Designing a minibinder for shikimate kinase

This site on shikimate kinase from Microbacteriaceae poses a problem of mixed chemistry: oily side chains lie among charged ones and beside a glycine-rich loop. A binder must push water off this surface and make up for the interactions the water provided. Nothing here is measured; all structures and binding outcomes are computed predictions.

Target sequence: MTAGGLRPGAAHGPRPGDEAGTVPPIALIGPMAAGKTSLGRKLATRIGRTFADTDRLVVLEHGPIPQIFAEHGEPVFRRWEADAVQRALTPGAVVALGGGAVLDPGTQALLREQATVVLVTVDEEAAARRIGGGGRPLLADGIAAWRRIAREREPLYRELADTVLDTSRTPMARLVDQLQGWLEERGL

Starting binder, 64 residues: MTEEERFREDFYEALLEEAGNDPRALRALERFRNSPVFKNPELILMIFMSVGGDYEDFVRYLAR

Modelled complex:
Amino acid sequence: MTAGGLRPGAAHGPRPGDEAGTVPPIALIGPMAAGKTSLGRKLATRIGRTFADTDRLVVLEHGPIPQIFAEHGEPVFRRWEADAVQRALTPGAVVALGGGAVLDPGTQALLREQATVVLVTVDEEAAARRIGGGGRPLLADGIAAWRRIAREREPLYRELADTVLDTSRTPMARLVDQLQGWLEERGL
Amino acid sequence: MTEEERFREDFYEALLEEAGNDPRALRALERFRNSPVFKNPELILMIFMSVGGDYEDFVRYLAR
Repeated sequence: MTAGGLRPGAAHGPRPGDEAGTVPPIALIGPMAAGKTSLGRKLATRIGRTFADTDRLVVLEHGPIPQIFAEHGEPVFRRWEADAVQRALTPGAVVALGGGAVLDPGTQALLREQATVVLVTVDEEAAARRIGGGGRPLLADGIAAWRRIAREREPLYRELADTVLDTSRTPMARLVDQLQGWLEERGL
Repeated sequence: MTEEERFREDFYEALLEEAGNDPRALRALERFRNSPVFKNPELILMIFMSVGGDYEDFVRYLAR
């Protein structure tokens, strides 16, 4: 196995992805509990790229998200979220975006212009299990609330996405394999 | 009552059951009910997931 197995043999220059500083960032979008962070971290490790999670970046810089909402309100949170996206979407990065980050028009423009966008989906049964992991299960109307939010955003997620991965029933390792293959086919 | 309002009220009732008669927990729940966080179902679900999907831990999170 050659050290440069991903390097093109063509006389016309290196493949995208062989030069992390020129490869578009990979953005993972999708609803809460879809597994964006887990998938993104595993992918980043597999392909040797950096990983960032925009919710974590907001928390590190500004404190817990619920406290931000309580003290400053949703508009401030969305501004700080958008700032975190802009900082994280750099060439060669894998970035998991918070479920509502795509609502910001500036973020939408960045995604369309600069990123490879992967929509990560999950069905409501799997989402319910992931959200409600404790002794007493998530109320049925809590699952319905999740579904309504996901449905409201789905047209935008699908519009932005270059490809879609479903975490409902497929092992994470297999999804990482599929996404890596998809990226390699496109020189990403 | 909308489905969203029903969810929030049912969720709050579940938290009250966990708080029991603990005055610190009850004060924290009152603050939560009057906050913008309570009006946002996505935030409620985010917190719930972040504490491991556990109502008692949700109450502890609010009371800290």

Every mutation is made in the binder. Each mutant is compared with the parent, meaning the best design so far.

Q: What is the predicted binding outcome of L45F?

A: A reduction. Binder L45, on helix 3, sits in a pocket formed by target M32, L138, G142, A145 and W146. Phenylalanine keeps these neighbours and reaches target I131, but binder E17 and E42 lose salt bridges to target R136 and R78, and binder G52 loses its backbone hydrogen bond to target G134. The larger ring may keep the binder from seating fully.

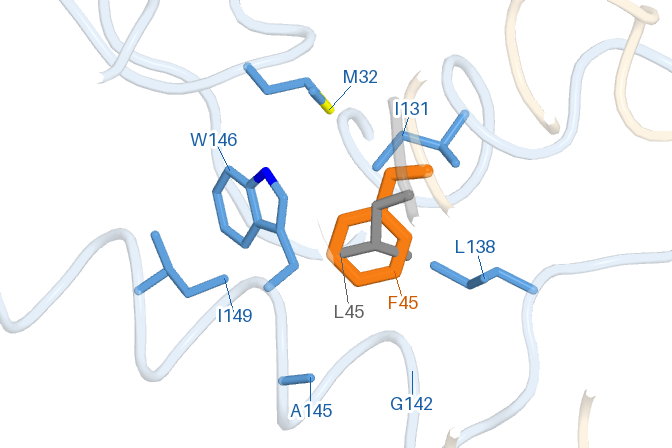
L45F amid target M32, I131, L138 and W146, with the old side chain gray, the new one orange and target residues blue. These views use one predicted model apiece and draw its polar contacts as dashes; the text follows the consensus of the predictions, so the two can differ.

Q: True or false: the F11Y mutant is predicted to outperform the parent in binding the target.

A: False, it is expected to underperform badly. Either ring at this helix 1 position only grazes target L139. Elsewhere some contacts form, but binder V37 leaves target P66, and binder G52 and G53 lose their backbone hydrogen bonds to target G134. The local contacts do not explain why an added hydroxyl costs so much.

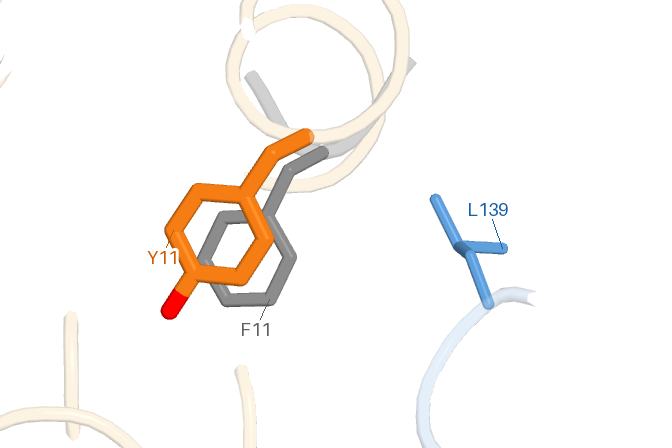
F11Y beside target L139.

Q: If you try L43M, what outcome for binding would you anticipate?

A: Essentially no change is predicted. Binder L43, on helix 3, rests against target F69, and the longer methionine also reaches target I65 and P66. Either oily side chain seems adequate for this patch, and the parent keeps leucine.

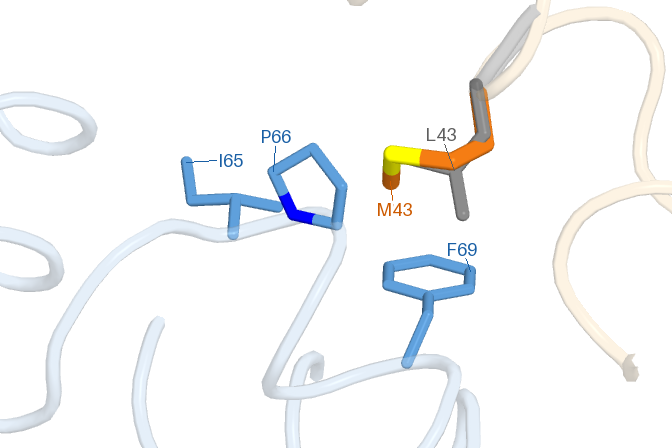
L43M with target I65, P66 and F69.

Q: How does I47A affect the binder's recognition of the target?

A: Predicted recognition suffers. Binder I47, on helix 3, lies against target P66, as does alanine. Despite new contacts elsewhere, the binder loses hydrogen bonds to the backbone of target G134 and P137. A lone methyl group probably covers the proline ring less well and lets the binder settle differently.

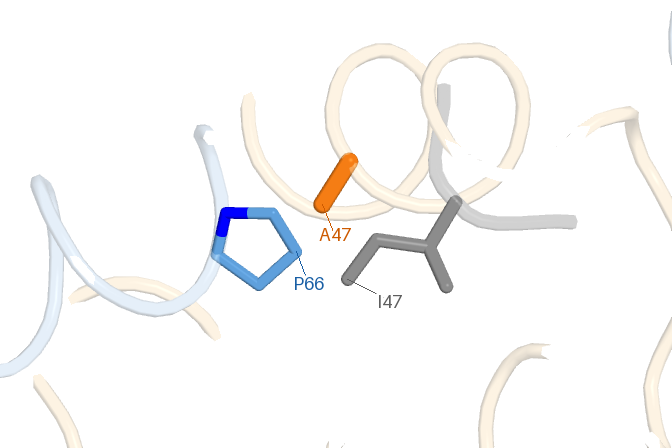
I47A beside target P66.

Q: Should P41L be considered a gain-of-binding mutation?

A: No, a large loss is predicted. Binder P41, on helix 3, only brushes target A145, and the mutant cannot be placed reliably on the target. Proline restricts backbone geometry, so its value may lie in shaping the start of this helix.

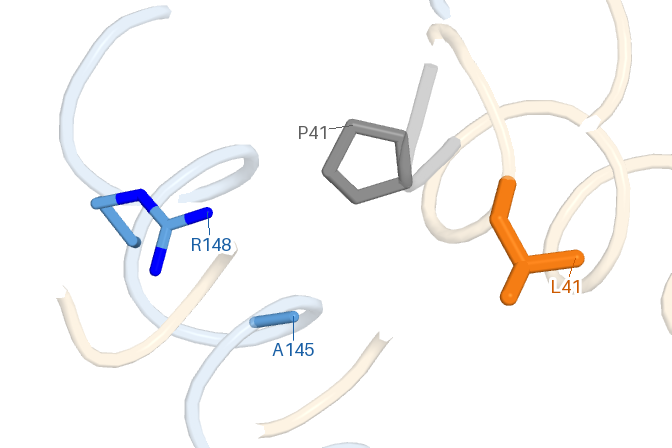
P41L near target A145 and R148, with the mutant laid onto the parent's pose.

Q: Is the L45M mutant expected to be a stronger binder than the parent?

A: No, it is predicted to be much weaker. Methionine keeps most of leucine's pocket contacts but loses target G142, and hydrogen bonds to the backbone of target G134 and L139 disappear. As with phenylalanine, oiliness alone seems insufficient; a flexible, unbranched chain may position the helix less firmly.

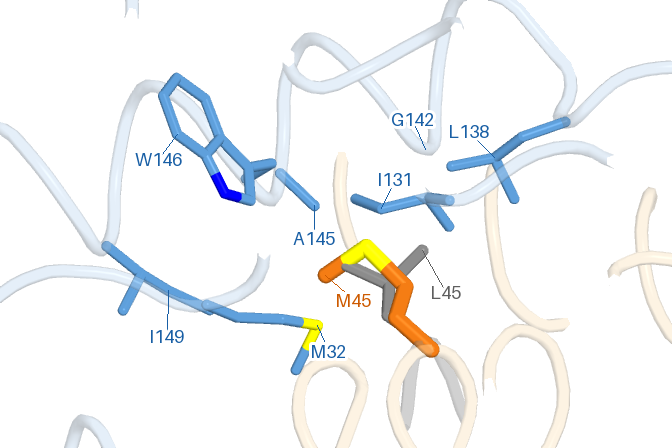
L45M amid target M32, L138, G142, A145 and W146.

Q: What is the predicted binding outcome of E4D?

A: An improvement. Binder E4, on helix 1, hardly meets target R148, whereas aspartate forms a salt bridge with it, and binder E3 comes to lie against the same arginine. The charge is unchanged, so the shorter side chain probably holds its carboxylate in a better place. This mutant becomes the parent.

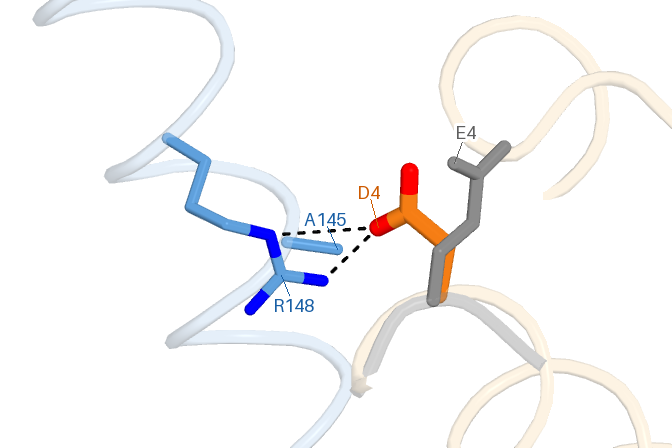
E4D with target A145 and R148.

Q: True or false: adding F7D is predicted to make the binder outperform the parent.

A: False, it is expected to fall far behind. Binder F7, on helix 1, covers target D141, G142 and A145. Aspartate trades that packing for a salt bridge with target R148, while binder L45 loses touch with target L138. Glycine leaves a shallow surface suited to a flat ring, and a charge pair apparently cannot replace that fit.

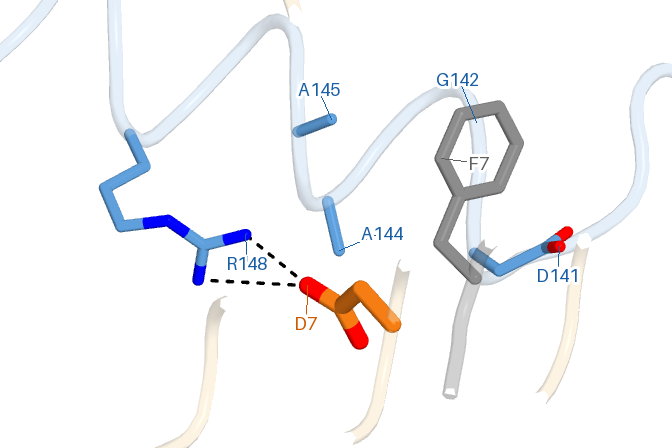
F7D with target D141, G142, A145 and R148.

Q: If you try L43M again, now alongside D4, what would you anticipate?

A: Essentially no change in predicted binding. Methionine again extends leucine's contact with target F69 to I65 and P66. Touching more residues need not make a better interface, and the mutation is not carried forward.

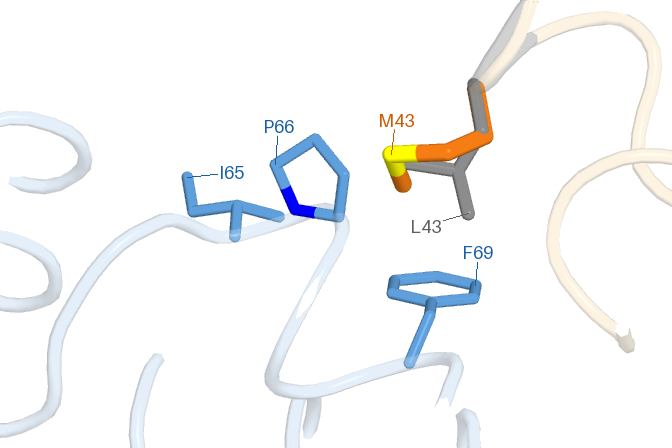
L43M in the D4 parent, with target I65, P66 and F69.

Q: Can you help me understand the effect of E17A on recognition of the target?

A: Modelled recognition looks essentially the same. Binder E17, on helix 1, forms a salt bridge with target R136, while alanine makes no lasting contact. The bridge may earn little because water competes for both charges. The parent retains E17.

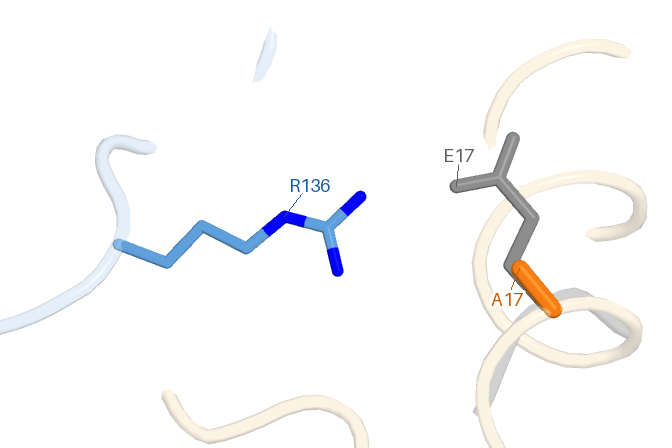
E17A beside target R136.

Q: Should F7Y be considered a gain-of-binding mutation?

A: No, predicted binding drops sharply. Tyrosine stays on target D141 and G142 but loses A145, and binder Y55 loses its hydrogen bonds to the backbone of target P137 and L139. Together with F7D, this suggests that the spot suits a wholly nonpolar ring.

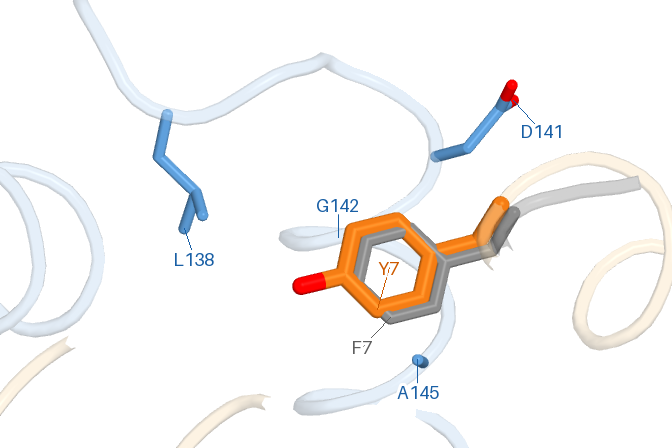
F7Y with target L138, D141, G142 and A145.

Q: Is the Y61L mutant a stronger binder than the parent?

A: No, it is computed to be weaker. Binder Y61, on helix 4, skims target P64 and P66. Leucine makes fuller contact with that P66, while binder L45 slips from target G142. These small changes do not clearly account for the loss.

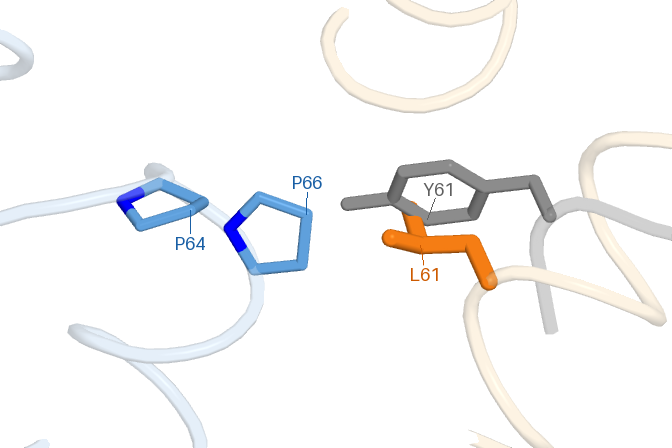
Y61L near target P64 and P66.

Q: What is the predicted binding outcome of E17D?

A: No meaningful shift. The shorter acid gives up the salt bridge and only grazes target R136. This agrees with E17A in suggesting that the bridge is dispensable, and the parent is unchanged.

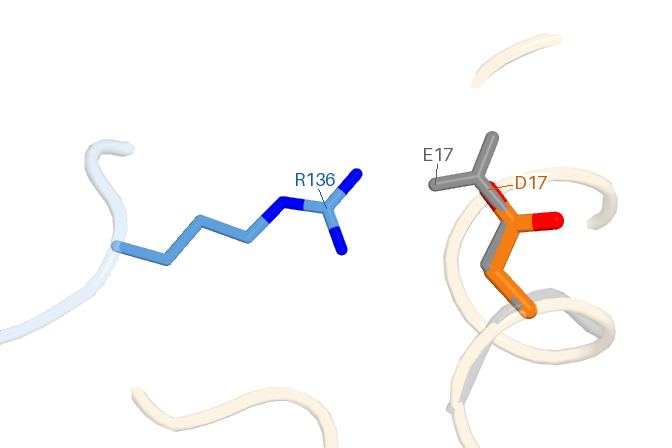
E17D beside target R136.

Q: True or false: the V37N mutant is expected to outperform the parent.

A: False, it is predicted to underperform by a wide margin. Binder V37, in a loop, rests on target P66. Asparagine instead hydrogen-bonds to the backbone of target F69, and the whole binder shifts, breaking salt bridges from its E3 and E17 to target R148 and R136. Valine's nonpolar contact probably helps hold the binder in register.

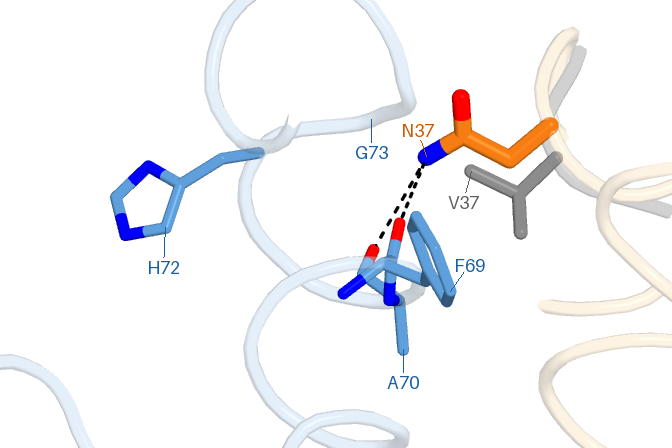
V37N near target F69, A70, H72 and G73, with the parent laid onto the mutant's pose.

Q: If you try A14V, what outcome for binding would you anticipate?

A: A predicted improvement. Binder A14, on helix 1, scarcely reaches target R136. Valine nestles against target R136 and L139, and binder Y55 gains packing against target P137, although binder E3 lets go of target R148. The added methyl groups plausibly fill a gap beside the target loop. V14 joins D4 in the parent.

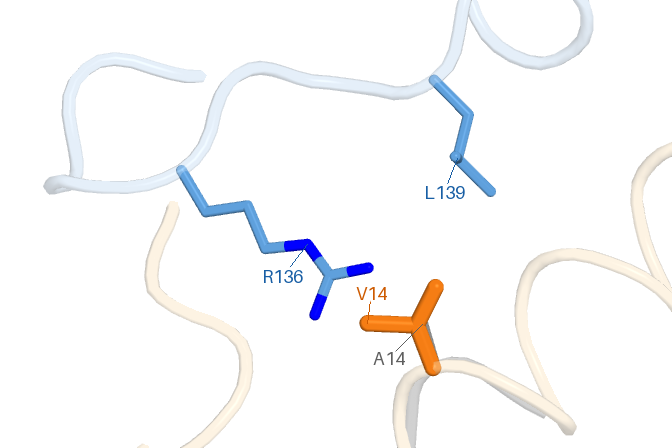
A14V with target R136 and L139.

Q: What does L45I do to the binder's recognition of the target?

A: Predicted recognition is essentially the same. Isoleucine keeps target M32, L138 and W146 as neighbours and exchanges G142 for I131. Set beside the phenylalanine and methionine mutants of an earlier parent, this suggests a pocket suited to a branched side chain of leucine's size. Leucine stays.

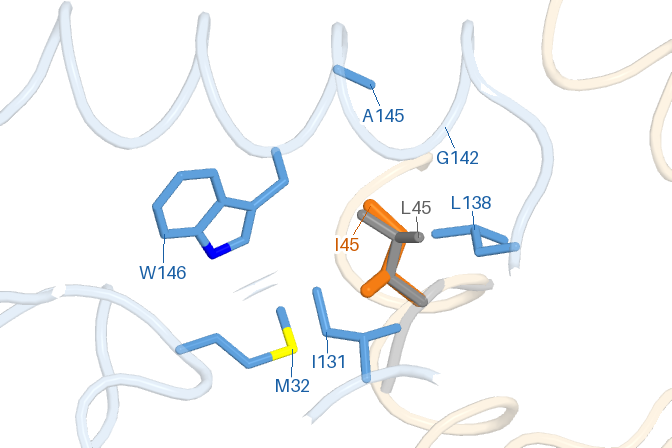
L45I amid target M32, I131, L138, G142 and W146.

The best design overall carries E4D and A14V. It is predicted to bind far better than the starting binder, and its interface is modelled with confidence.

Final sequence: MTEDERFREDFYEVLLEEAGNDPRALRALERFRNSPVFKNPELILMIFMSVGGDYEDFVRYLAR

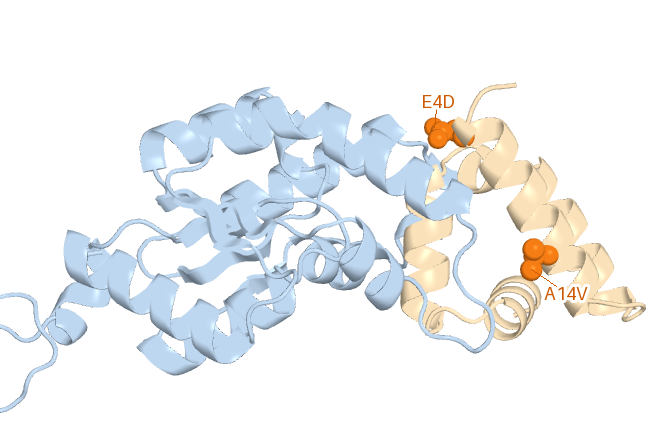
The final complex, with the target pale blue, the binder pale orange and the side chains changed by E4D and A14V as orange spheres.

For this target, the predictions favor closely fitted nonpolar side chains supported by well-placed polar contacts. On binder helix 1, that means aspartate at 4 for target R148, phenylalanine at 7 over target G142 and A145, and valine at 14 against target R136 and L139. On helix 3, they favor leucine or isoleucine at 45 for the pocket around target M32, L138 and W146. Binder V37 and I47 cover target P66, and leucine or methionine at 43 covers target F69. Binder F48 and M49 lie against target I131, though no mutant tests them.

The predictions also favor keeping binder F11, P41 and Y61, however light their starting contacts, while the charge at 17 appears optional. Hydrogen bonds from binder G53 and Y55 to the target's loop backbone look worth preserving, since several poorer mutants lose them. The changes to avoid are polar groups at 7 or 37, trimming 47 to alanine, and an aromatic or unbranched side chain at 45.